Engineer: The target is a BTB domain-containing protein from Lentinula.
Target sequence: MWLYSYSYAPREIPRFASVFSSVYIGGSRVVKLQGIETHQFDLVLSLFYPKDLLHQEPKSFNDWSDILHVAHTIDMYQIGALAISKINDLGSTVSPVDKIDLANKYGIKEWLEPSYMALVGRLDDLTLEEDKKIGRGAQLIHSCRDAVRGQLQMLIEENNVYLPAP
Starting nanobody: EVQLQASGGGLVQPGGSLRLSCAASGITISDYWMSWYRQAPGKQREVVATIFRRGAKNYQDSVEGRFTISRDMAKNTVYLQMNSLKPEDTAVYFCNAEHPRDPDLNYWGQGTQVTVSS

Predicted complex (target, then binder):
Amino acid sequence: MWLYSYSYAPREIPRFASVFSSVYIGGSRVVKLQGIETHQFDLVLSLFYPKDLLHQEPKSFNDWSDILHVAHTIDMYQIGALAISKINDLGSTVSPVDKIDLANKYGIKEWLEPSYMALVGRLDDLTLEEDKKIGRGAQLIHSCRDAVRGQLQMLIEENNVYLPAP
Amino acid sequence: EVQLQASGGGLVQPGGSLRLSCAASGITISDYWMSWYRQAPGKQREVVATIFRRGAKNYQDSVEGRFTISRDMAKNTVYLQMNSLKPEDTAVYFCNAEHPRDPDLNYWGQGTQVTVSS
């Protein structure tokens, strides 16, 4: 039954009504889309259907990342744009590694350079888990960090009259 | 001019199979949500199956496990494989193409009759 979604999200819901034919079965929501988990789809539905008076809107990076995943899978461009905007609103609380991961998955090119630069300038080296999550761009980060440290060490040694030569 | 030509309907016994085809011209089917709808006499048109641009599929519960939507990009054609047909599947089946970003780009084919009777 589409009644509440029609009331709360009028523009995008009518266009998706025909593709959500199995949203409610015997009082339960049943959606079987390959690559989408039930909880991810429930987050999208929470934008259209209020669950109760105490239900909070999506807030965390993980919430909006799940919404972005669904939007990408079934071509909900306005919902995808909303998710991207909400992640941007979270600002520096979002890991650059997570932004690179999403940018690669969903083609969000504007996130890439700022996130790579943040990792190049970060004090701590990439962990193994972070390296794996970033993928092929991780070697670039390692190389840039090594080069910067090498040049800084040379500059420090050249300008210090009172330290022994290495 | 956009045209969606549905074919493959017919008369079949319960438990039988049919394959519907929807040949598209004037659009590239990978840019659209491609759907099959059906309409039985005296009832509203209802969605049966949809394939999204990136290949995700959704089915009406009454047909899940029995029907399969697919597409052939080289032939610009969408298919509906209908197995284990039941009398309640009797309807006119329509092919639809809807653009995800522009609601004015919404096209319908002519229907093809599917009749399941013993």
The structures and the changes in binding discussed here are all computed, and no experiment has yet tested them. The first variant carries two mutations in CDR2, R53T and Y59W, counting residues sequentially along the chain. What do they do?

Analyst: Together they are predicted to boost binding, so both are carried into the working design. R53 pairs its positive charge with the target's D75 and also hydrogen-bonds to the target's Y77. T53 gives up the charge pairing and the Y77 bond, but it still lies against D75 and hydrogen-bonds to it, through its backbone as well. At 59, the tyrosine's backbone bonds to the target's S22. The tryptophan instead rests against the target's K32 and Q34 and forms a backbone-to-backbone bond with K32. Nearby, K57 gains backbone bonds to Q34, and N58 now touches V31. The broad tryptophan may help by covering more surface, but nothing here separates the two mutations.

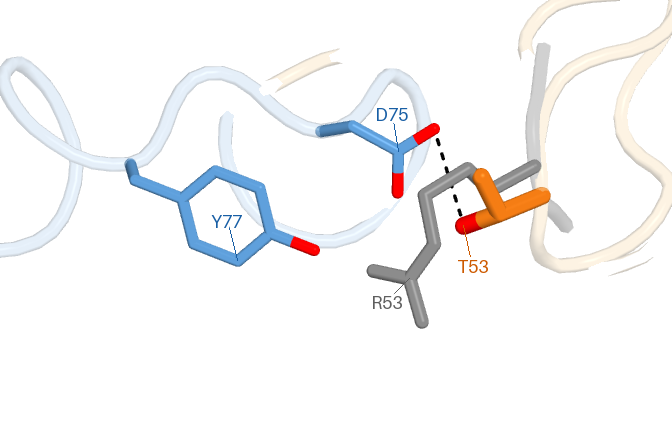
R53T, with the old side chain in gray, the new one in orange and the target's D75 and Y77 in blue. Here and below, any dashes link polar atoms that lie close in one sampled model; the discussion ignores those that don't recur across predictions.

Engineer: Next to that threonine in CDR2 sits R54. What happens with R54L?

Analyst: This variant is predicted to diminish binding, so the working design keeps R54. The arginine lies against the target's H72 and its side chain hydrogen-bonds to the H72 backbone. Leucine still lies against H72 but can't make that bond. The lost hydrogen bond is a likely reason for the drop.

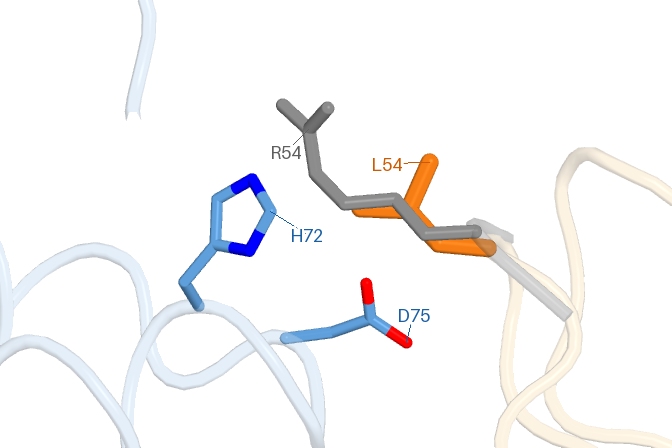
R54L, drawn with the target's H72 and D75.

Engineer: One position along in CDR2, what about G55Y?

Analyst: It is predicted to diminish binding by a large margin, and the mutation is dropped. G55 makes only slight contact with the target's Q34. With tyrosine there, the model can't settle on a reliable placement for the binder, so there are no new contacts to read. Tyrosine is far bulkier than glycine, and crowding is a plausible cause, though the contacts can't confirm it.

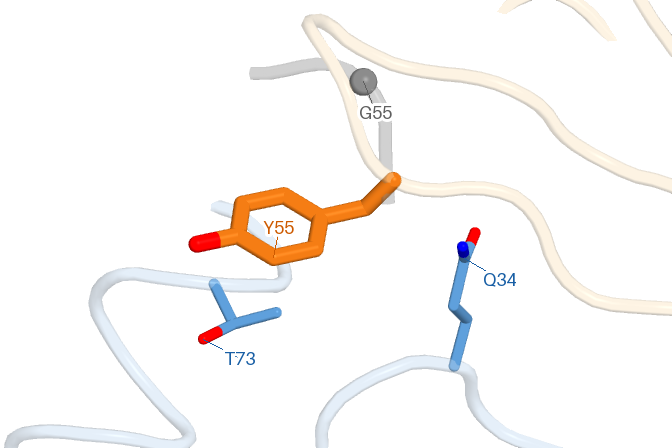
G55Y, with the variant laid onto the earlier design's pose, beside the target's Q34 and T73.

Engineer: And F52V, also in CDR2?

Analyst: Predicted binding is greatly diminished, so F52 stays. The phenylalanine rests against the target's I74, one nonpolar side chain on another. Valine is nonpolar too, but smaller and without the aromatic ring, and the model finds no dependable pose for it. Valine may simply offer too little surface here.

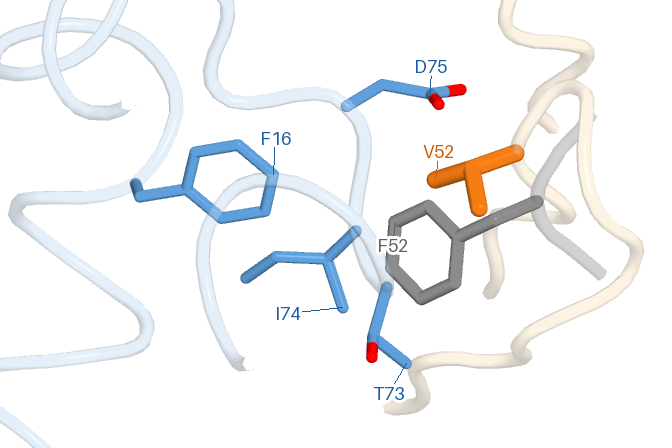
F52V, drawn with the target's F16, T73, I74 and D75.

Engineer: Now a pair in two different loops: W33E in CDR1 and W59N in CDR2.

Analyst: This variant is predicted to leave binding about where it was, so the working design doesn't change. W33 lies against the target's R15, F16 and D75 and hydrogen-bonds to D75. E33 forms a salt bridge with R15 but brings its negative charge close to D75, which is also negative. W59 gives up its contacts with K32 and Q34, while N59 has backbone bonds to S18 and K32. The whole binder shifts: F52 now meets F16 and N58 meets V19, while K57 loses its bonds to Q34 and N58 its contact with V31. With so much moving at once, the separate effect of each mutation stays hidden.

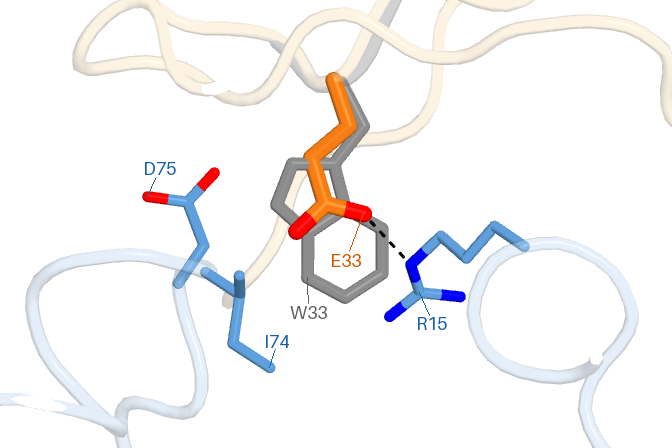
W33E, with the old binder laid onto the new pose, near the target's R15, I74 and D75.

Engineer: Back to the threonine that came in at 53. What does T53S do?

Analyst: It is predicted to diminish binding, so T53 remains. Both residues hydrogen-bond to the target's D75, and both have a backbone bond to it. What goes missing is the threonine's close packing against D75. Serine lacks threonine's extra methyl group, which probably accounts for that.

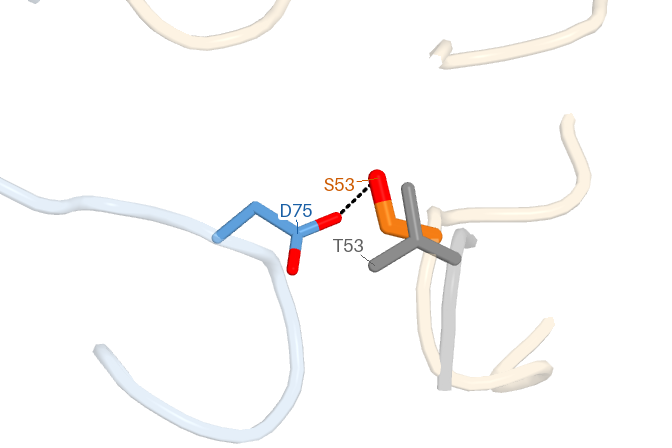
T53S, drawn with the target's D75.

Engineer: Another pair: A56L in CDR2 with R101V in CDR3.

Analyst: The two together are predicted to diminish binding severely, and neither is kept. A56 only grazes the target's Q34 and T73, while R101 lies against Y77. The variant has no trustworthy pose, so its contacts explain nothing, and this result alone can't say which mutation is responsible.

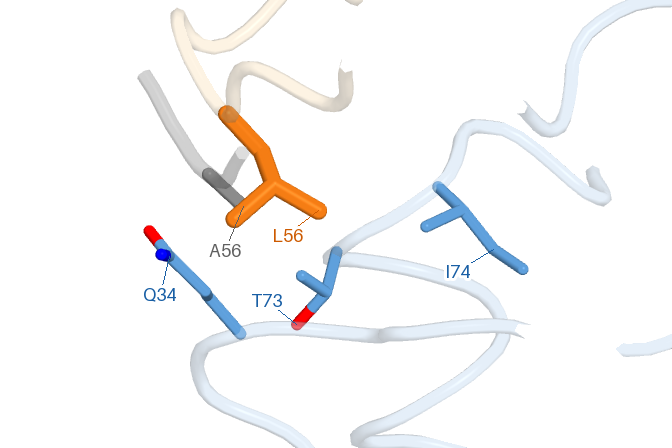
A56L, from the variant that also carries R101V, drawn with the target's Q34, T73 and I74.

Engineer: Then what does A56L do by itself?

Analyst: On its own it is also predicted to diminish binding severely, so A56 stays. The leucine is therefore enough to cause a collapse of this kind, while the effect of R101V remains unknown. Again the model offers no reliable pose. Leucine's greater bulk is a reasonable suspect.

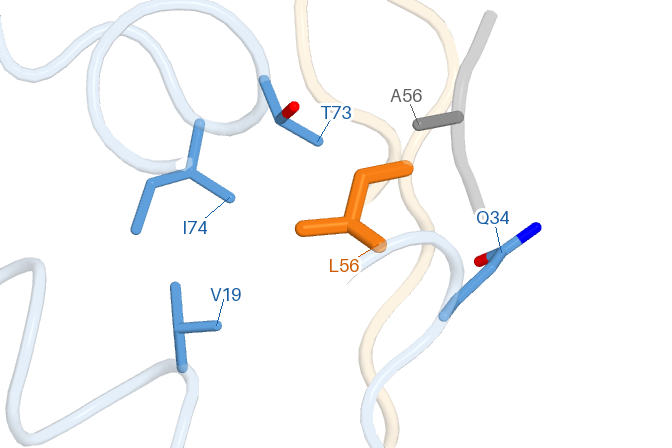
A56L alone, drawn with the target's V19, Q34, T73 and I74.

Engineer: At 52 again, how about F52G?

Analyst: Binding is predicted to be strongly diminished, and F52 is retained. Glycine has no side chain to set against the target's I74, and no confident placement emerges. As with valine at this position, the loss of nonpolar aromatic surface is the likely problem.

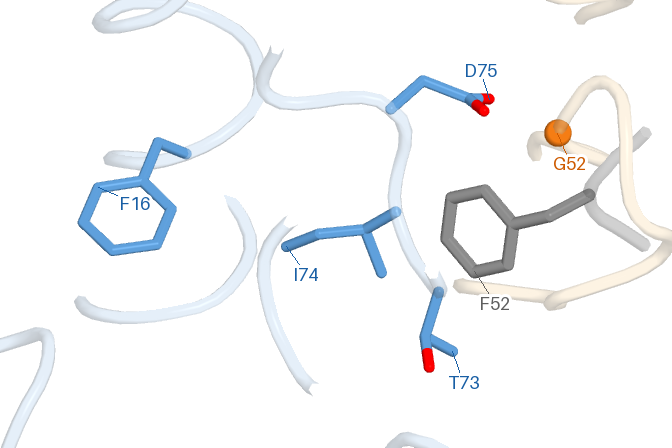
F52G, drawn with the target's F16, T73, I74 and D75.

Engineer: Next, G55D in CDR2 together with P103G in CDR3.

Analyst: The combination is predicted to diminish binding, so the working design stands. D55 finds no lasting partner on the target. P103 sits lightly near the target's R11 and R15, and G103 keeps only a slight contact with R15. Elsewhere, E98 swaps its salt bridge with R15 for a hydrogen bond to S18, H99 loses its backbone bond to R15, and W33 picks up contact with V19. The weakened hold on R15 may matter, but the blame can't be divided between the two mutations.

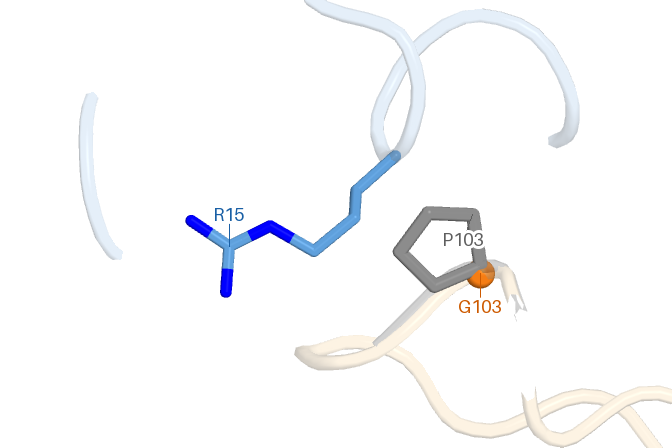
P103G, with the old binder laid onto the new pose, near the target's R15.

Engineer: What about P103E alone?

Analyst: It is predicted to make little difference to binding, and it isn't carried forward. E103 gains a salt bridge with the target's R11, as opposite charges would suggest. Against that, N58 loses its contact with V31, W59 its contact with Q34, and D61, in the framework, its backbone-to-backbone bond with V30. Those losses may offset the new charge pair.

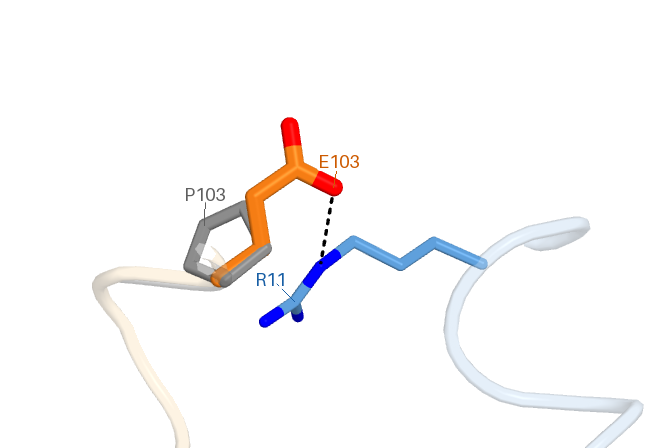
P103E, with the old binder laid onto the new pose, near the target's R11.

Engineer: At 54, does R54T behave differently from the leucine?

Analyst: No, it too is predicted to diminish binding, and R54 stays. T54 can hydrogen-bond, but its side chain reaches the backbone of the target's T73 and no longer touches H72. K57 also loses a backbone bond to Q34, and E98 its packing against R15. Threonine is much shorter than arginine, which may be why the H72 contact goes.

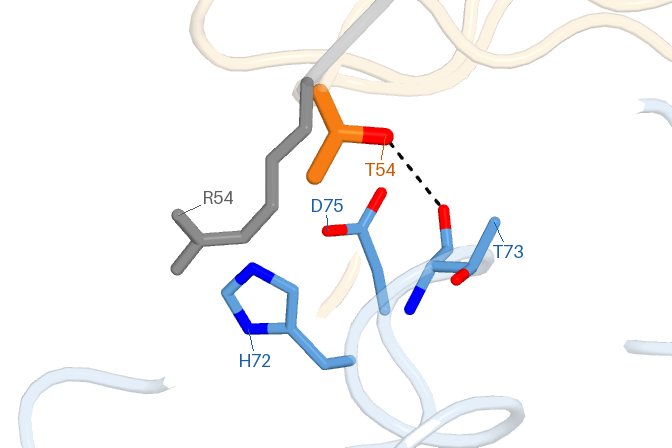
R54T, drawn with the target's H72, T73 and D75.

Engineer: Now N58D in CDR2 with P103D in CDR3.

Analyst: Predicted binding is essentially unchanged, so neither mutation is adopted. D58 touches the target's V31 and L33 just as N58 does. D103 has no steady contact, and H99 loses its backbone bond to R15. The contacts don't reveal whether one mutation is masking the other.

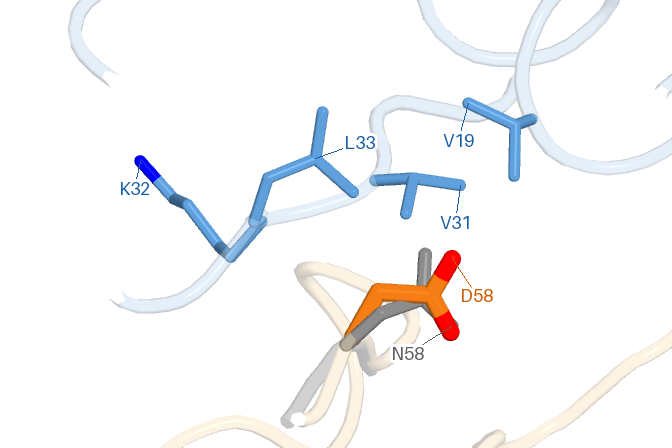
N58D, drawn with the target's V19, V31, K32 and L33.

Engineer: And N58M, on its own?

Analyst: This one is predicted to boost binding by a large margin, and M58 joins the working design. N58 lies against the target's V31 and L33; M58 keeps both and adds V19. A longer, nonpolar side chain suits that nonpolar trio, which probably explains the gain. It comes even though E98 loses its salt bridge with R15.

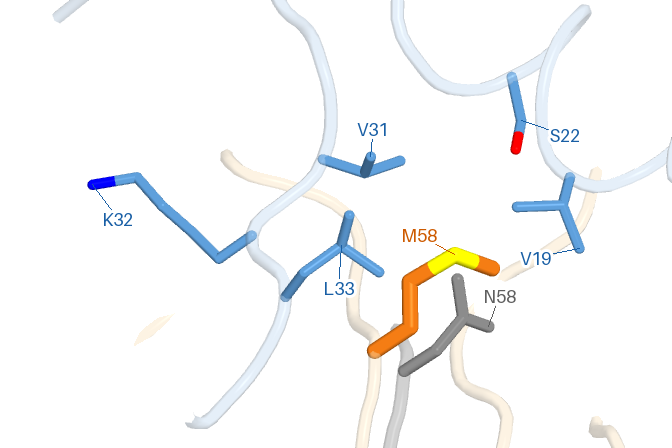
N58M, drawn with the target's V19, S22, V31, K32 and L33.

Engineer: With M58 in place, what does P103L do?

Analyst: Binding is predicted to stay about the same, so P103 is kept. Proline and leucine both rest against the target's R15, and that similarity fits the flat result.

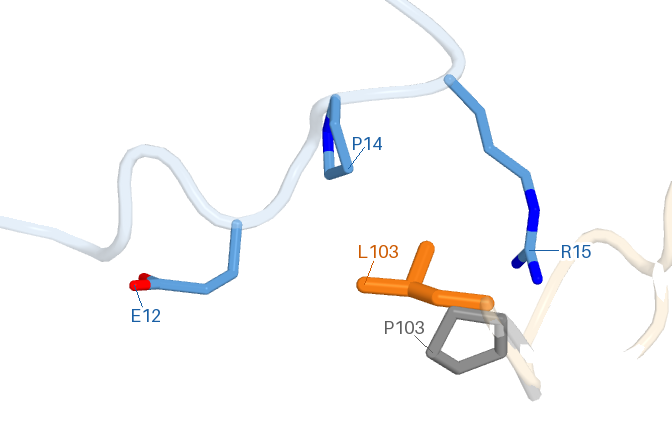
P103L, drawn with the target's E12, P14 and R15.

Engineer: And F52G combined with P103E?

Analyst: The pair is predicted to diminish binding drastically, and both are dropped. No dependable pose appears, so the contacts are silent. F52G alone gave a similar collapse and P103E alone changed little, both before M58 arrived, so the glycine is the likelier culprit.

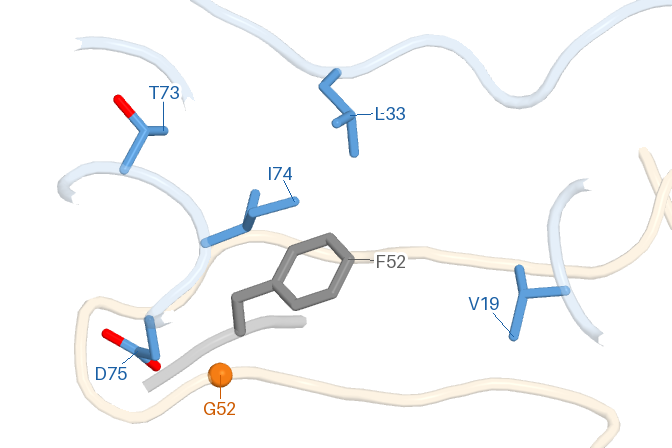
F52G, from the variant that also carries P103E, drawn with the target's V19, L33, T73, I74 and D75.

Engineer: Which design is best overall, and what does it teach about this target?

Analyst: The best is the starting nanobody with R53T, Y59W and N58M, predicted to bind far better than the start, with moderate confidence in its modeled interface.
Final nanobody: EVQLQASGGGLVQPGGSLRLSCAASGITISDYWMSWYRQAPGKQREVVATIFTRGAKMWQDSVEGRFTISRDMAKNTVYLQMNSLKPEDTAVYFCNAEHPRDPDLNYWGQGTQVTVSS

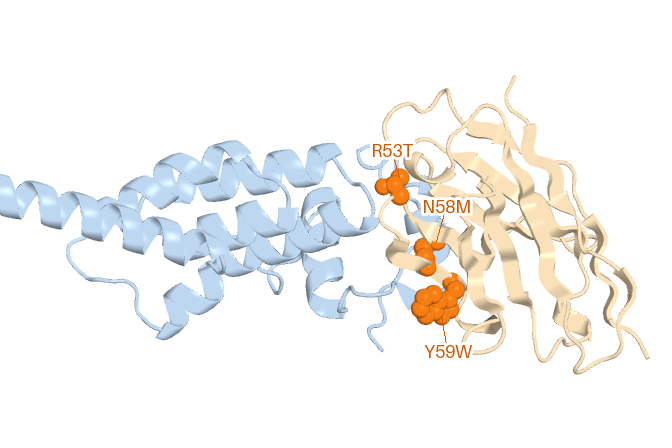
The whole final complex, with the target in pale blue, the binder in pale orange and the side chains that differ from the start as orange spheres.

Analyst: The predictions favor a binder whose CDR2 carries the interface. Position 58 wants a long nonpolar side chain against the target's V19, V31 and L33. Position 52 wants phenylalanine against I74, since both smaller replacements fail. Position 54 wants arginine, which combines contact with H72 and a hydrogen bond to its backbone; leucine and threonine each lose part of that. Position 53 favors threonine over serine beside D75, while its advantage over arginine was seen only together with Y59W. Tryptophan at 59 is promising but unproven alone, and W33 was never tested by itself.

What to avoid is bulk at 55 and 56, where tyrosine and leucine are each predicted to be very costly; aspartate at 55 was tried only alongside P103G. Position 103 looks tolerant: glutamate and leucine each change little, so it seems a poor place to look for large gains.